Good afternoon. Our target is an Imm30 family immunity protein from Enterobacteriaceae, and the binder is a 78-residue minibinder.

Target sequence: MMNEQDTYWCKKLESSCHFQKESDFDTYSESIEHLNGSTNFHVLERMLFCLNDRDAGEIQYELVEACEKFPIDIYIKCITKNFREISSLSPKWFRLIIQSILNDKTYSNSLISTLKSDQSLDKEYVIEYINKLNIAKYSSIVDKLNN

Starting binder, our first reference: SGKPLEEMTDEEAKELIKKITKFLERKMEEEGDKVEIKDALESVESSLKNPSSNPKLAVKYLMMIIKANGWDYEEVFE

Here is the predicted structure of the unmutated complex.
């Protein structure tokens, strides 16, 4: 359940995340600053759905960083629950997010544990995604997921 | 860098961007061009021409590129 302030700033973020006017850059950054520090799963979901592959440069990294600051269990659960949707909305940013997770031992172990313990998650889709990256060192992660 | 990024001036951050850029260019020479690296470097270069740019945020973005490629950030300083 989201409080009124989080709802307001999520809406401001959503209205500015396509950078259709000059003021959107300030609104985007301001919204993220006000959402920073949240631990609410639904806030994180809305923030991640605001990622897209418009070429706005490092300003979009501000959102990625804010999402990564959520507690690891909330972050990993939200990404795994919404894996298909986020990968479709922001393929470039999502690839960077996933590779950052896979290259971090703590985050990759959380990913593996989450996918193995929650049968409602689409583990097979995640395995297929990782395999398509075609990066040899991730084969050990895939092996653990299949075990 | 022995200084936290948050304590850097804009000029210090811009100098760090130059070092990271050289590192990323070296990695592409060694391992082959990567579209995501080229795009990030072009985007940062373009944004830094703007007086309202945020060099510290650009550093963080480039550090994510390093992390996503599985490289060690300490190598930037070698």
């Amino acid at each position: 359940m989201m409080n009124e302030q989080d709802t307001y700033w999520c809406k401001k973020l959503e209205s500015s995340c396509h950078f259709q006017k000059e003021s959107d850059f300030d609104t985007y950054s301001e919204s993220i600053e006000h959402l920073n520090g949240s631990t609410n799963f639904h806030v994180l979901e809305r923030m991640l759905f605001c990622l897209n592959d418009r070429d706005a440069g490092e300003i979009q990294y501000e959102l990625v960083e804010a999402c990564e600051k959520f507690p690891i269990d909330i972050y990993i659960k939200c990404i795994t629950k919404n894996f298909r949707e986020i990968s479709s909305l922001s393929p470039k940013w999502f690839r960077l997010i996933i590779q950052s997770i896979l290259n971090d031992k703590t985050y990759s172990n959380s990913l593996i544990s989450t996918l193995k313990s929650d049968q409602s998650l689409d583990k097979e889709y995640v395995i297929e995604y990782i395999n398509k990256l075609n990066i040899a060192k991730y084969s050990s992660i895939v092996d653990k997921l299949n075990n | 860098s022995g200084k936290p990024l948050e304590e850097m001036t804009d000029e210090e951050a811009k100098e760090l961007i130059k070092k990271i850029t050289k590192f990323l260019e070296r990695k592409m020479e060694e391992e082959g061009d990567k579209v995501e690296i080229k795009d990030a470097l072009e985007s940062v270069e373009s944004s830094l021409k703007n007086p309202s740019s945020n060099p510290k945020l650009a550093v963080k973005y480039l550090m994510m590129i390093i992390k996503a490629n599985g490289w060690d950030y300490e190598e930037v300083f070698e």

Everything I report here, the structures as well as the changes in binding, was predicted by a computational model and not observed in an experiment.

## Variant 1: p.Met64Leu

We began in the binder's helix 3. Met64 lay against Tyr61, Val64, Leu96 and Ile97 of the target, a largely greasy patch. The mutation put leucine there. The variant was predicted to bind about as well as the reference, which stayed as it was. Leu64 kept Tyr61 and Leu96, lost Val64 and Ile97, and reached Trp93 instead. One hydrophobic side chain replaced another of similar size, which probably explains the small effect.

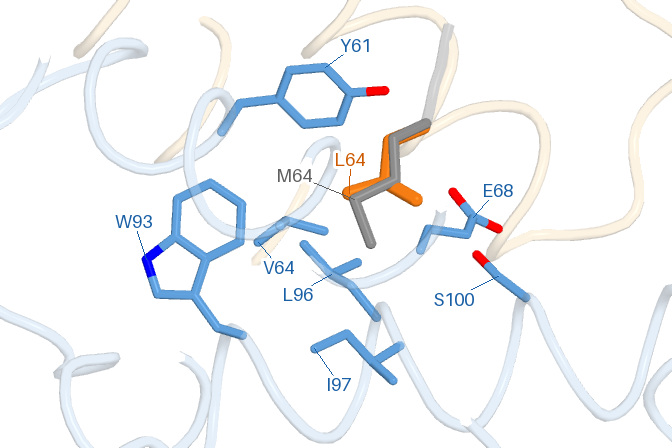
Close-up of p.Met64Leu, with the old side chain in gray, the new one in orange and the target's Tyr61, Val64, Glu68, Trp93, Leu96, Ile97 and Ser100 in blue. Throughout, dashed lines are the polar contacts of just the one model drawn; a bond that most other predictions lack is treated as absent in the text.

## Variant 2: p.Leu57Ile

Near the start of the same helix, Leu57 rested on the target's Glu58 and Glu62. Here it became isoleucine, a side chain with the same atoms branched differently. The variant was predicted to bind far worse, so the reference was kept. Yet Ile57 still met both Glu58 and Glu62 in the model. The contacts do not explain so large a loss.

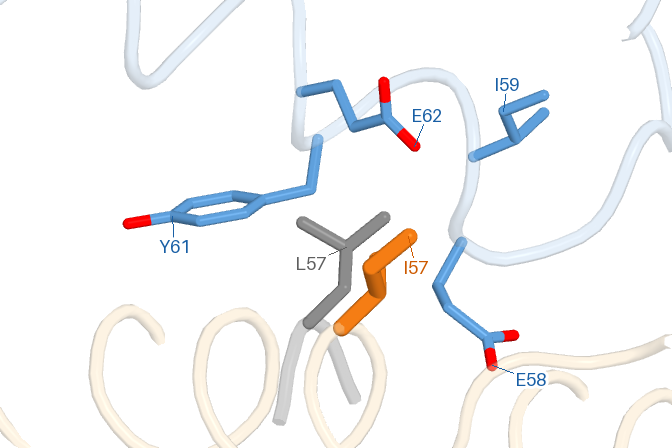
Close-up of p.Leu57Ile, with the target's Glu58, Ile59, Tyr61 and Glu62.

## Variant 3: p.Leu57Gly

The same leucine, with the same two glutamate neighbors, was next replaced by glycine. By the computed score this variant was far inferior, and the reference did not change. The model found no placement it could trust, so there are no new contacts to describe. Glycine has no side chain to cover the target here, and that lost bulk is a plausible reason.

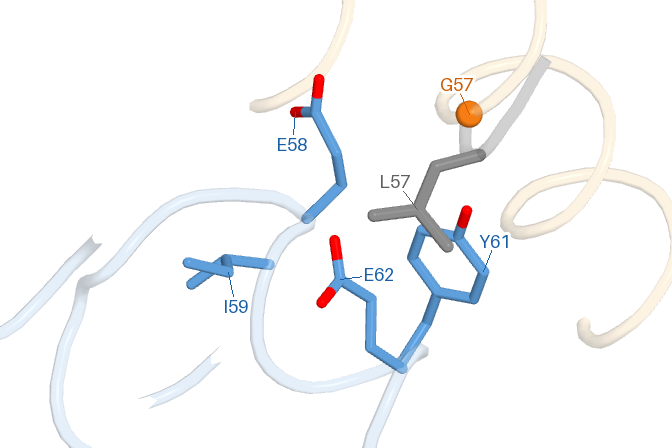
Close-up of p.Leu57Gly, with the target's Glu58, Ile59, Tyr61 and Glu62.

## Variant 4: p.Tyr61His

One helical turn beyond Leu57, the binder's Tyr61 sat against Glu58, Tyr61 and Trp93 of the target. Histidine took its place. Predicted binding was far worse, and we went on with the unchanged reference. Again the model gave no reliable pose. Histidine is smaller and more polar than tyrosine, so it was probably a poorer partner for the target's two aromatic rings.

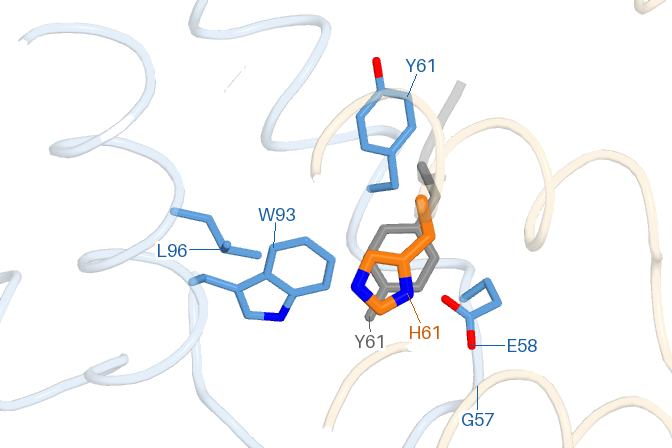
Close-up of p.Tyr61His, with the target's Gly57, Glu58, Tyr61, Trp93 and Leu96.

## Variant 5: p.Asn50Phe

Now to the loop between helices 2 and 3. Asn50 had no steady contact with the target, and the mutation made it phenylalanine. This variant was predicted to bind better and became the new reference. Phe50 did not touch the target either. Elsewhere, the binder's Tyr61 gained contact with Gly57, and its Lys67 formed a salt bridge with Asp104. How a change in the loop would bring that about, the contacts do not say.

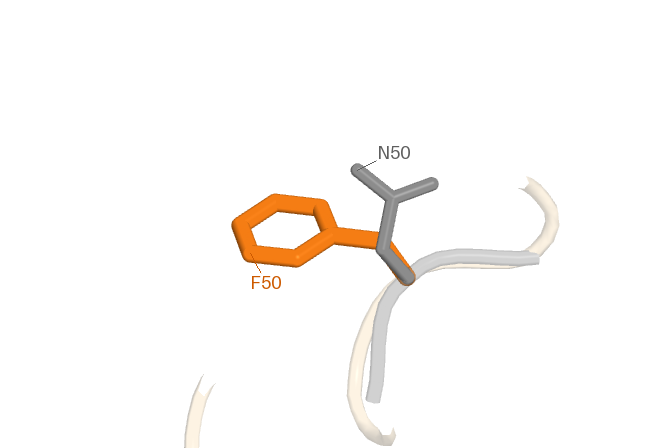
Close-up of p.Asn50Phe, where no target residue is close enough to be drawn.

## Variant 6: p.Asn69Thr

Asn69, near the end of helix 3, only grazed the target's Asn103 and Lys137. It was changed to threonine. The variant was inferior by the computed score, so Phe50 stayed in a reference that was otherwise unaltered. Thr69 had no steady contact. The binder's Lys67 lost its salt bridge with Asp104, and Ala68 and Glu36 both lost Leu96, though Glu36 gained a salt bridge with Lys92. Threonine's shorter side chain may simply have reached less far.

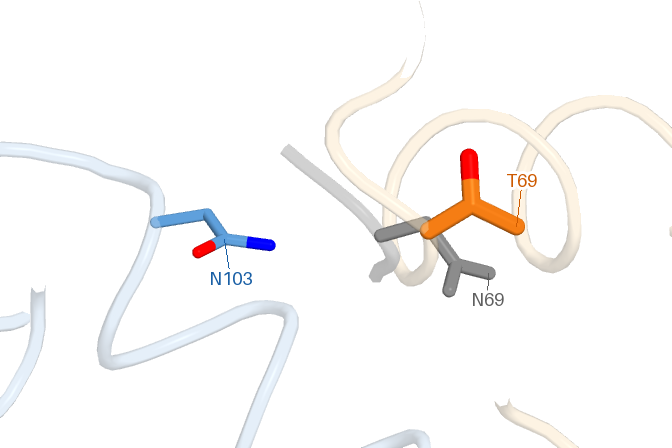
Close-up of p.Asn69Thr, with the target's Asn103.

## Variant 7: p.Ala68Glu

Next door, Ala68 nestled against Leu96, and its backbone hydrogen-bonded to Gln99 and Asn103. The mutation brought in glutamate. Predicted binding fell far below that of the reference, which we kept. No dependable pose came out. A large, charged side chain probably fits poorly where a small one lay against a leucine.

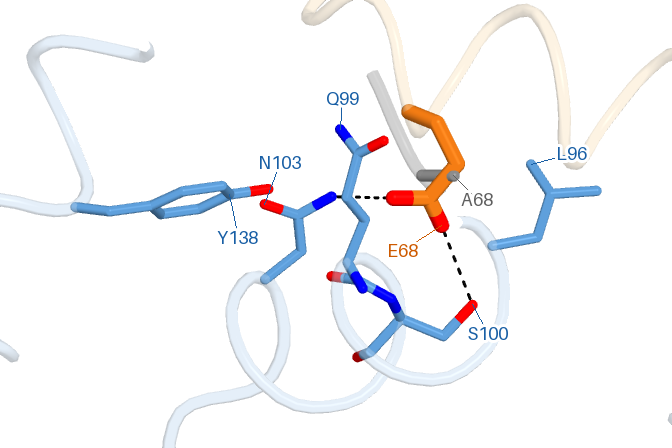
Close-up of p.Ala68Glu, with the target's Leu96, Gln99, Ser100, Asn103 and Tyr138.

## Variant 8: p.Ile65Val and p.Ala68His

This variant carried two mutations. Ile65 touched Leu96, and Ala68 had the contacts just described. They became valine and histidine. Together they were predicted to bind far worse, and neither was carried forward. Val65 lost its steady contact. His68 met Leu96, Gln99 and Ser100, with a hydrogen bond to Ser100, while its backbone now bonded to Lys137. The whole binder shifted, and the binder's Met64 lost Tyr61. The bulkier histidine may have forced that move, but the pair cannot tell us which mutation did the harm.

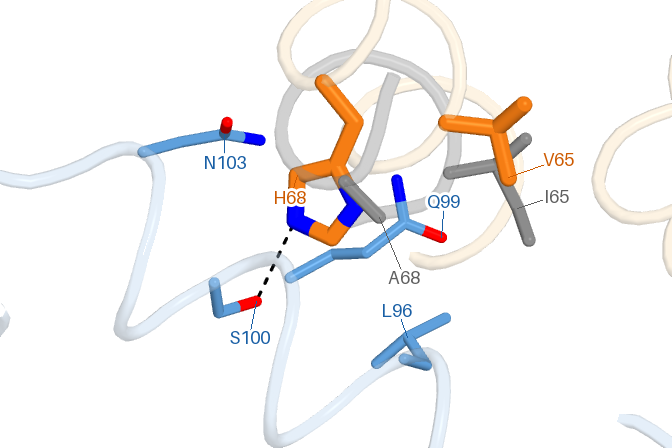
Close-up of p.Ala68His and p.Ile65Val, with the target's Leu96, Gln99, Ser100 and Asn103.

## Variant 9: p.Ala58Glu

Ala58, beside Leu57, lay at the edge of contact with the target's Glu58. Glutamate was substituted for it. The variant was far inferior by the computed score, and the reference held. The model offered no pose to rely on. Still, this mutation sets one negative charge near another, and repulsion is the likely reason.

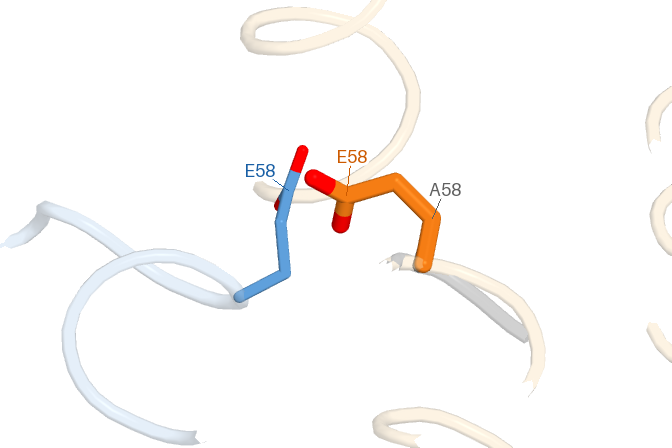
Close-up of p.Ala58Glu, laid onto the earlier design's pose, with the target's Glu58.

## Variant 10: p.Lys67Asp

Lys67 touched Ser100 and Asp104, formed a salt bridge with Asp104, and hydrogen-bonded to Asn103 through its backbone. Aspartate reversed its charge. The variant was predicted to bind worse, so lysine stayed in the reference. Asp67 kept the backbone bond and added a side-chain hydrogen bond to Asn103, but the salt bridge was gone. Ala68 also lost Leu96 and its backbone bond to Asn103. A negative charge near the target's Asp104 is probably unwelcome.

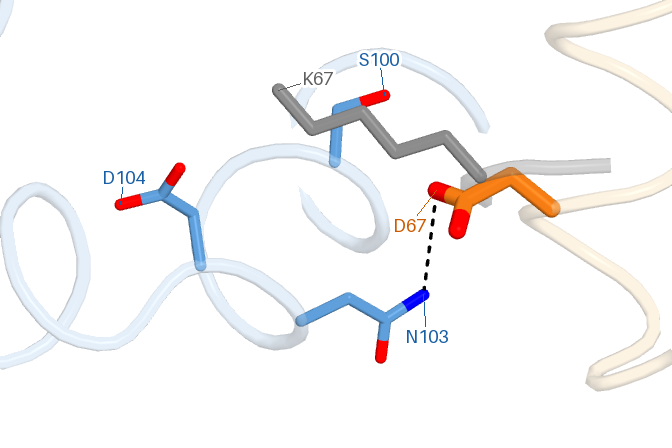
Close-up of p.Lys67Asp, with the target's Ser100, Asn103 and Asp104.

## Variant 11: p.Glu36Trp and p.Ala68Glu

Another pair. Glu36, in helix 2, touched Leu96, and so did Ala68, whose backbone also bonded to Gln99 and Asn103. Tryptophan and glutamate replaced them. Predicted binding was far worse, and the reference remained. There was no trustworthy pose. Since p.Ala68Glu alone had fared just as badly, it may account for the loss, and the effect of Trp36 stays unknown.

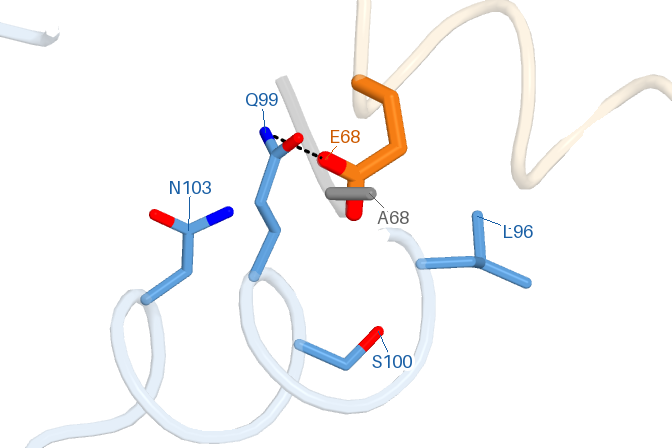
Close-up of p.Ala68Glu from this variant, with the target's Leu96, Gln99, Ser100 and Asn103.

## Variant 12: p.Lys67Arg

Back to Lys67, with its Asp104 salt bridge, its contact with Ser100 and its backbone bond to Asn103. This time it became arginine, which keeps the positive charge. The variant was superior by the computed score and became the reference, now with Phe50 and Arg67. Arg67 kept the backbone bond but formed its salt bridge with Glu68 instead of Asp104. A longer basic side chain between acidic residues is a reasonable explanation.

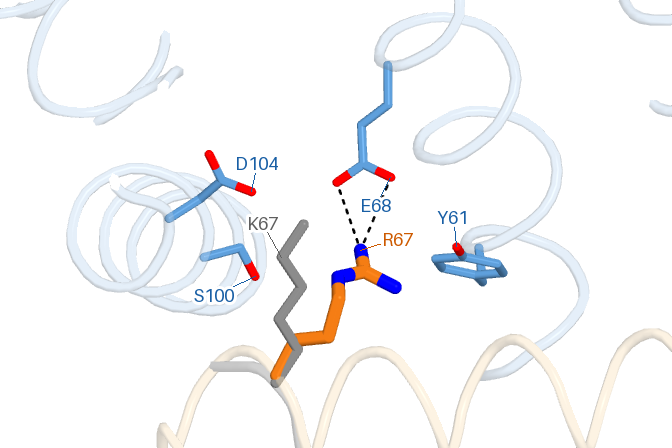
Close-up of p.Lys67Arg, with the target's Tyr61, Glu68, Ser100 and Asp104.

## Variant 13: p.Asp39Asn

In helix 2, Asp39 formed a salt bridge with the target's Lys92. Asparagine removed the charge. The variant was predicted to bind about equally well, and the reference kept its aspartate. Asn39 made no steady contact. That salt bridge seems to have contributed little to the prediction.

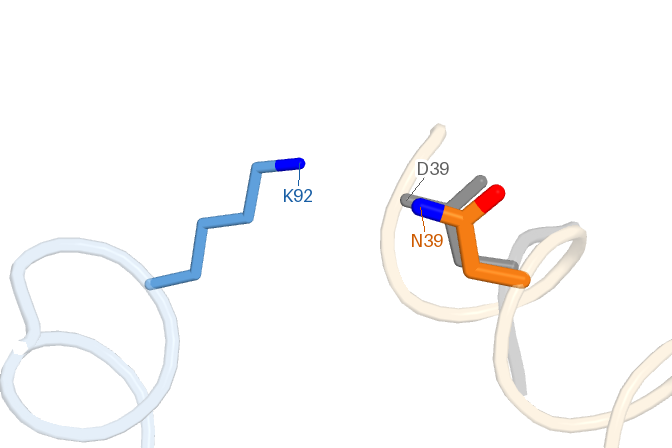
Close-up of p.Asp39Asn, with the target's Lys92.

## Variant 14: p.Ser52Tyr

Ser52, in the same loop as Phe50, had no steady contact with the target. It was changed to tyrosine. Predicted binding was worse, and the mutation was dropped. Tyr52 did not reach the target either, while the binder's Tyr61 lost Gly57. That one lost contact hardly explains the result.

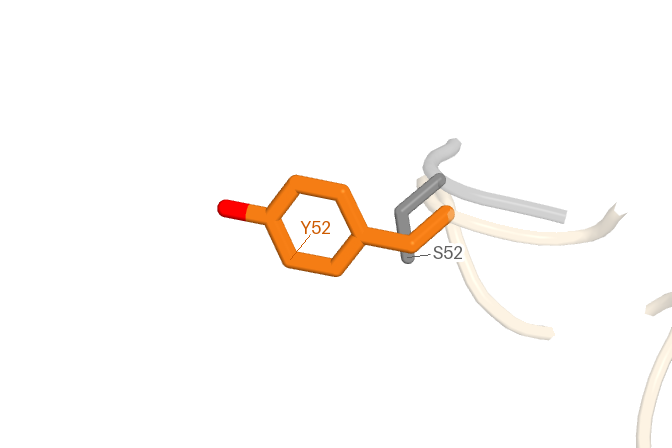
Close-up of p.Ser52Tyr, where no target residue is close enough to be drawn.

## Variant 15: p.Asn69Glu

Asn69 came up again, still only skimming Asn103 and Lys137. Glutamate was the replacement. The variant matched the reference in predicted binding, and asparagine was retained. Glu69 skimmed the same two residues and Gln99. Glu36 and Ile65 lost Leu96, while Ala58 gained Glu58. With such light contact at position 69, a small effect is unsurprising.

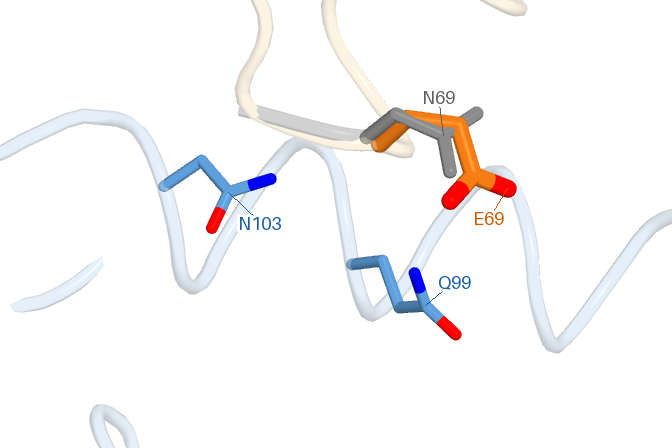
Close-up of p.Asn69Glu, with the target's Gln99 and Asn103.

## Variant 16: p.Tyr61Leu and p.Met64Trp

Two central residues of helix 3 changed together. The binder's Tyr61 touched Gly57, Glu58, Tyr61 and Trp93; Met64 touched Tyr61, Val64, Leu96 and Ile97. They became leucine and tryptophan. The double variant was predicted to bind better, and both mutations entered the reference. Leu61 lost only Gly57. Trp64 kept all of methionine's contacts, added Glu68, Trp93 and Ser100, and hydrogen-bonded to Glu68. Arg67 lost its salt bridge and backbone bond. The large aromatic Trp64 probably helped, though the two were never separated.

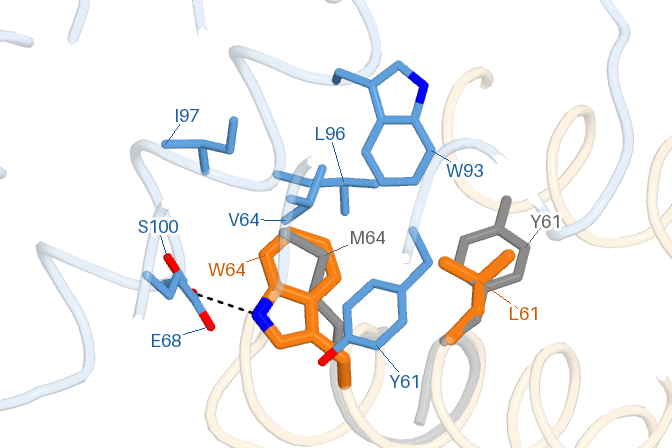
Close-up of p.Met64Trp and p.Tyr61Leu, with the target's Tyr61, Val64, Glu68, Trp93, Leu96, Ile97 and Ser100.

## Variant 17: p.Glu36Asp and p.Ser47Ile

Both sites are in helix 2. Glu36 touched Lys92, Arg95 and Leu96, with a salt bridge to Arg95, and Ser47 hydrogen-bonded to Glu58. Aspartate and isoleucine took over. The variant was far inferior by the computed score, and the reference stood. Asp36 met only Arg95, without the salt bridge, and Ile47 touched Glu58 without a hydrogen bond. Aspartate's shorter reach and isoleucine's lack of polarity both fit the loss, but their shares are unknown.

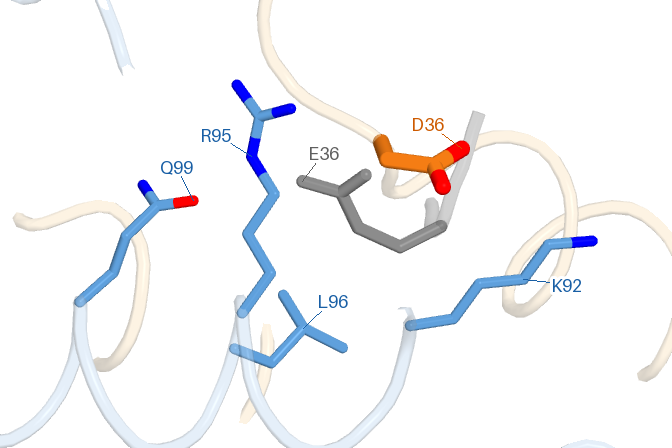
Close-up of p.Glu36Asp, with the target's Lys92, Arg95, Leu96 and Gln99.

## Variant 18: p.Lys34Arg and p.Ile37Leu

Lys34, in the loop before helix 2, hydrogen-bonded to Gln99, and Ile37 just brushed Leu96. They became arginine and leucine. The pair was predicted to bind about as well as the reference, which was left alone. Arg34 kept the hydrogen bond but came close to Arg95, a like charge, and Leu37 brushed Leu96 as before. These were conservative swaps, and they behaved like it.

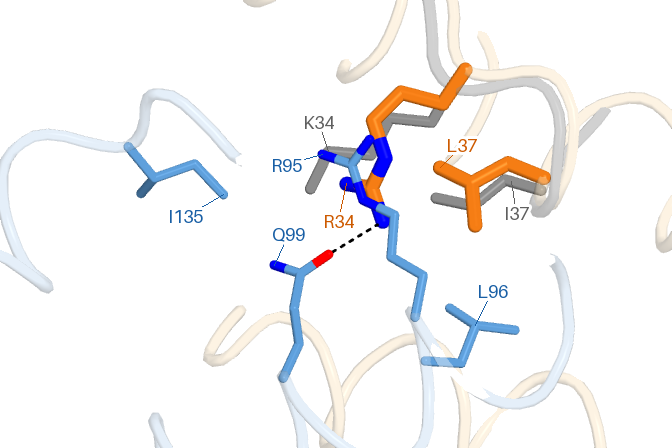
Close-up of p.Lys34Arg and p.Ile37Leu, with the target's Arg95, Leu96, Gln99 and Ile135.

## Where the reference ended

The best design of the run was therefore the variant 16 reference, with p.Asn50Phe, p.Tyr61Leu, p.Met64Trp and p.Lys67Arg. It was predicted to bind far better than the starting design, and its modelled interface was confident.

Final sequence: SGKPLEEMTDEEAKELIKKITKFLERKMEEEGDKVEIKDALESVESSLKFPSSNPKLAVKLLMWIIRANGWDYEEVFE

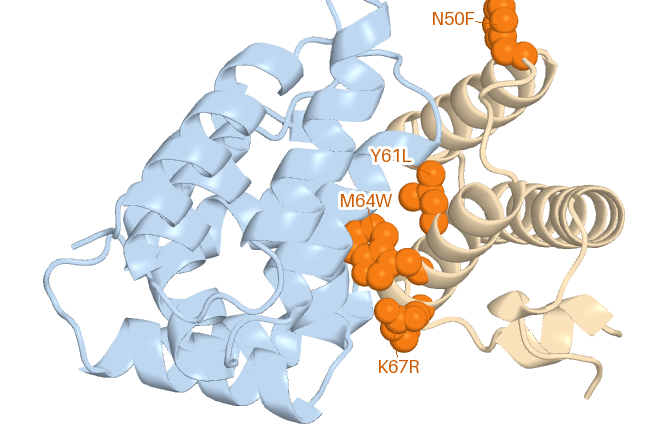
The whole final complex, with the target in pale blue, the binder in pale orange and the side chains that differ from the start as orange spheres.

## What this target wants from a binder

The predictions favor a binder whose helix 3 carries most of the interface. At 57 they favor leucine; even isoleucine was costly. At 61 and 64 they favor hydrophobic side chains against the target's Tyr61, Trp93 and Leu96. Leucine at 61 with tryptophan at 64 was the best combination tried, and histidine at 61 is one to avoid.

Positions 58 and 68 call for something small. Alanine held at both, glutamate failed at both, and histidine at 68 failed alongside a second mutation. At 67 a positive charge is favored, arginine over lysine, and a negative one is not. Position 69 tolerated glutamate but not threonine.

Helix 2 plays the polar part. Glutamate at 36, near Lys92 and Arg95, and serine at 47, near Glu58, look worth keeping, though they were only tested in company. Asp39 appears dispensable. In the loop, phenylalanine at 50 helped and tyrosine at 52 hurt, both without touching the target, so those two are results to remember rather than rules to apply.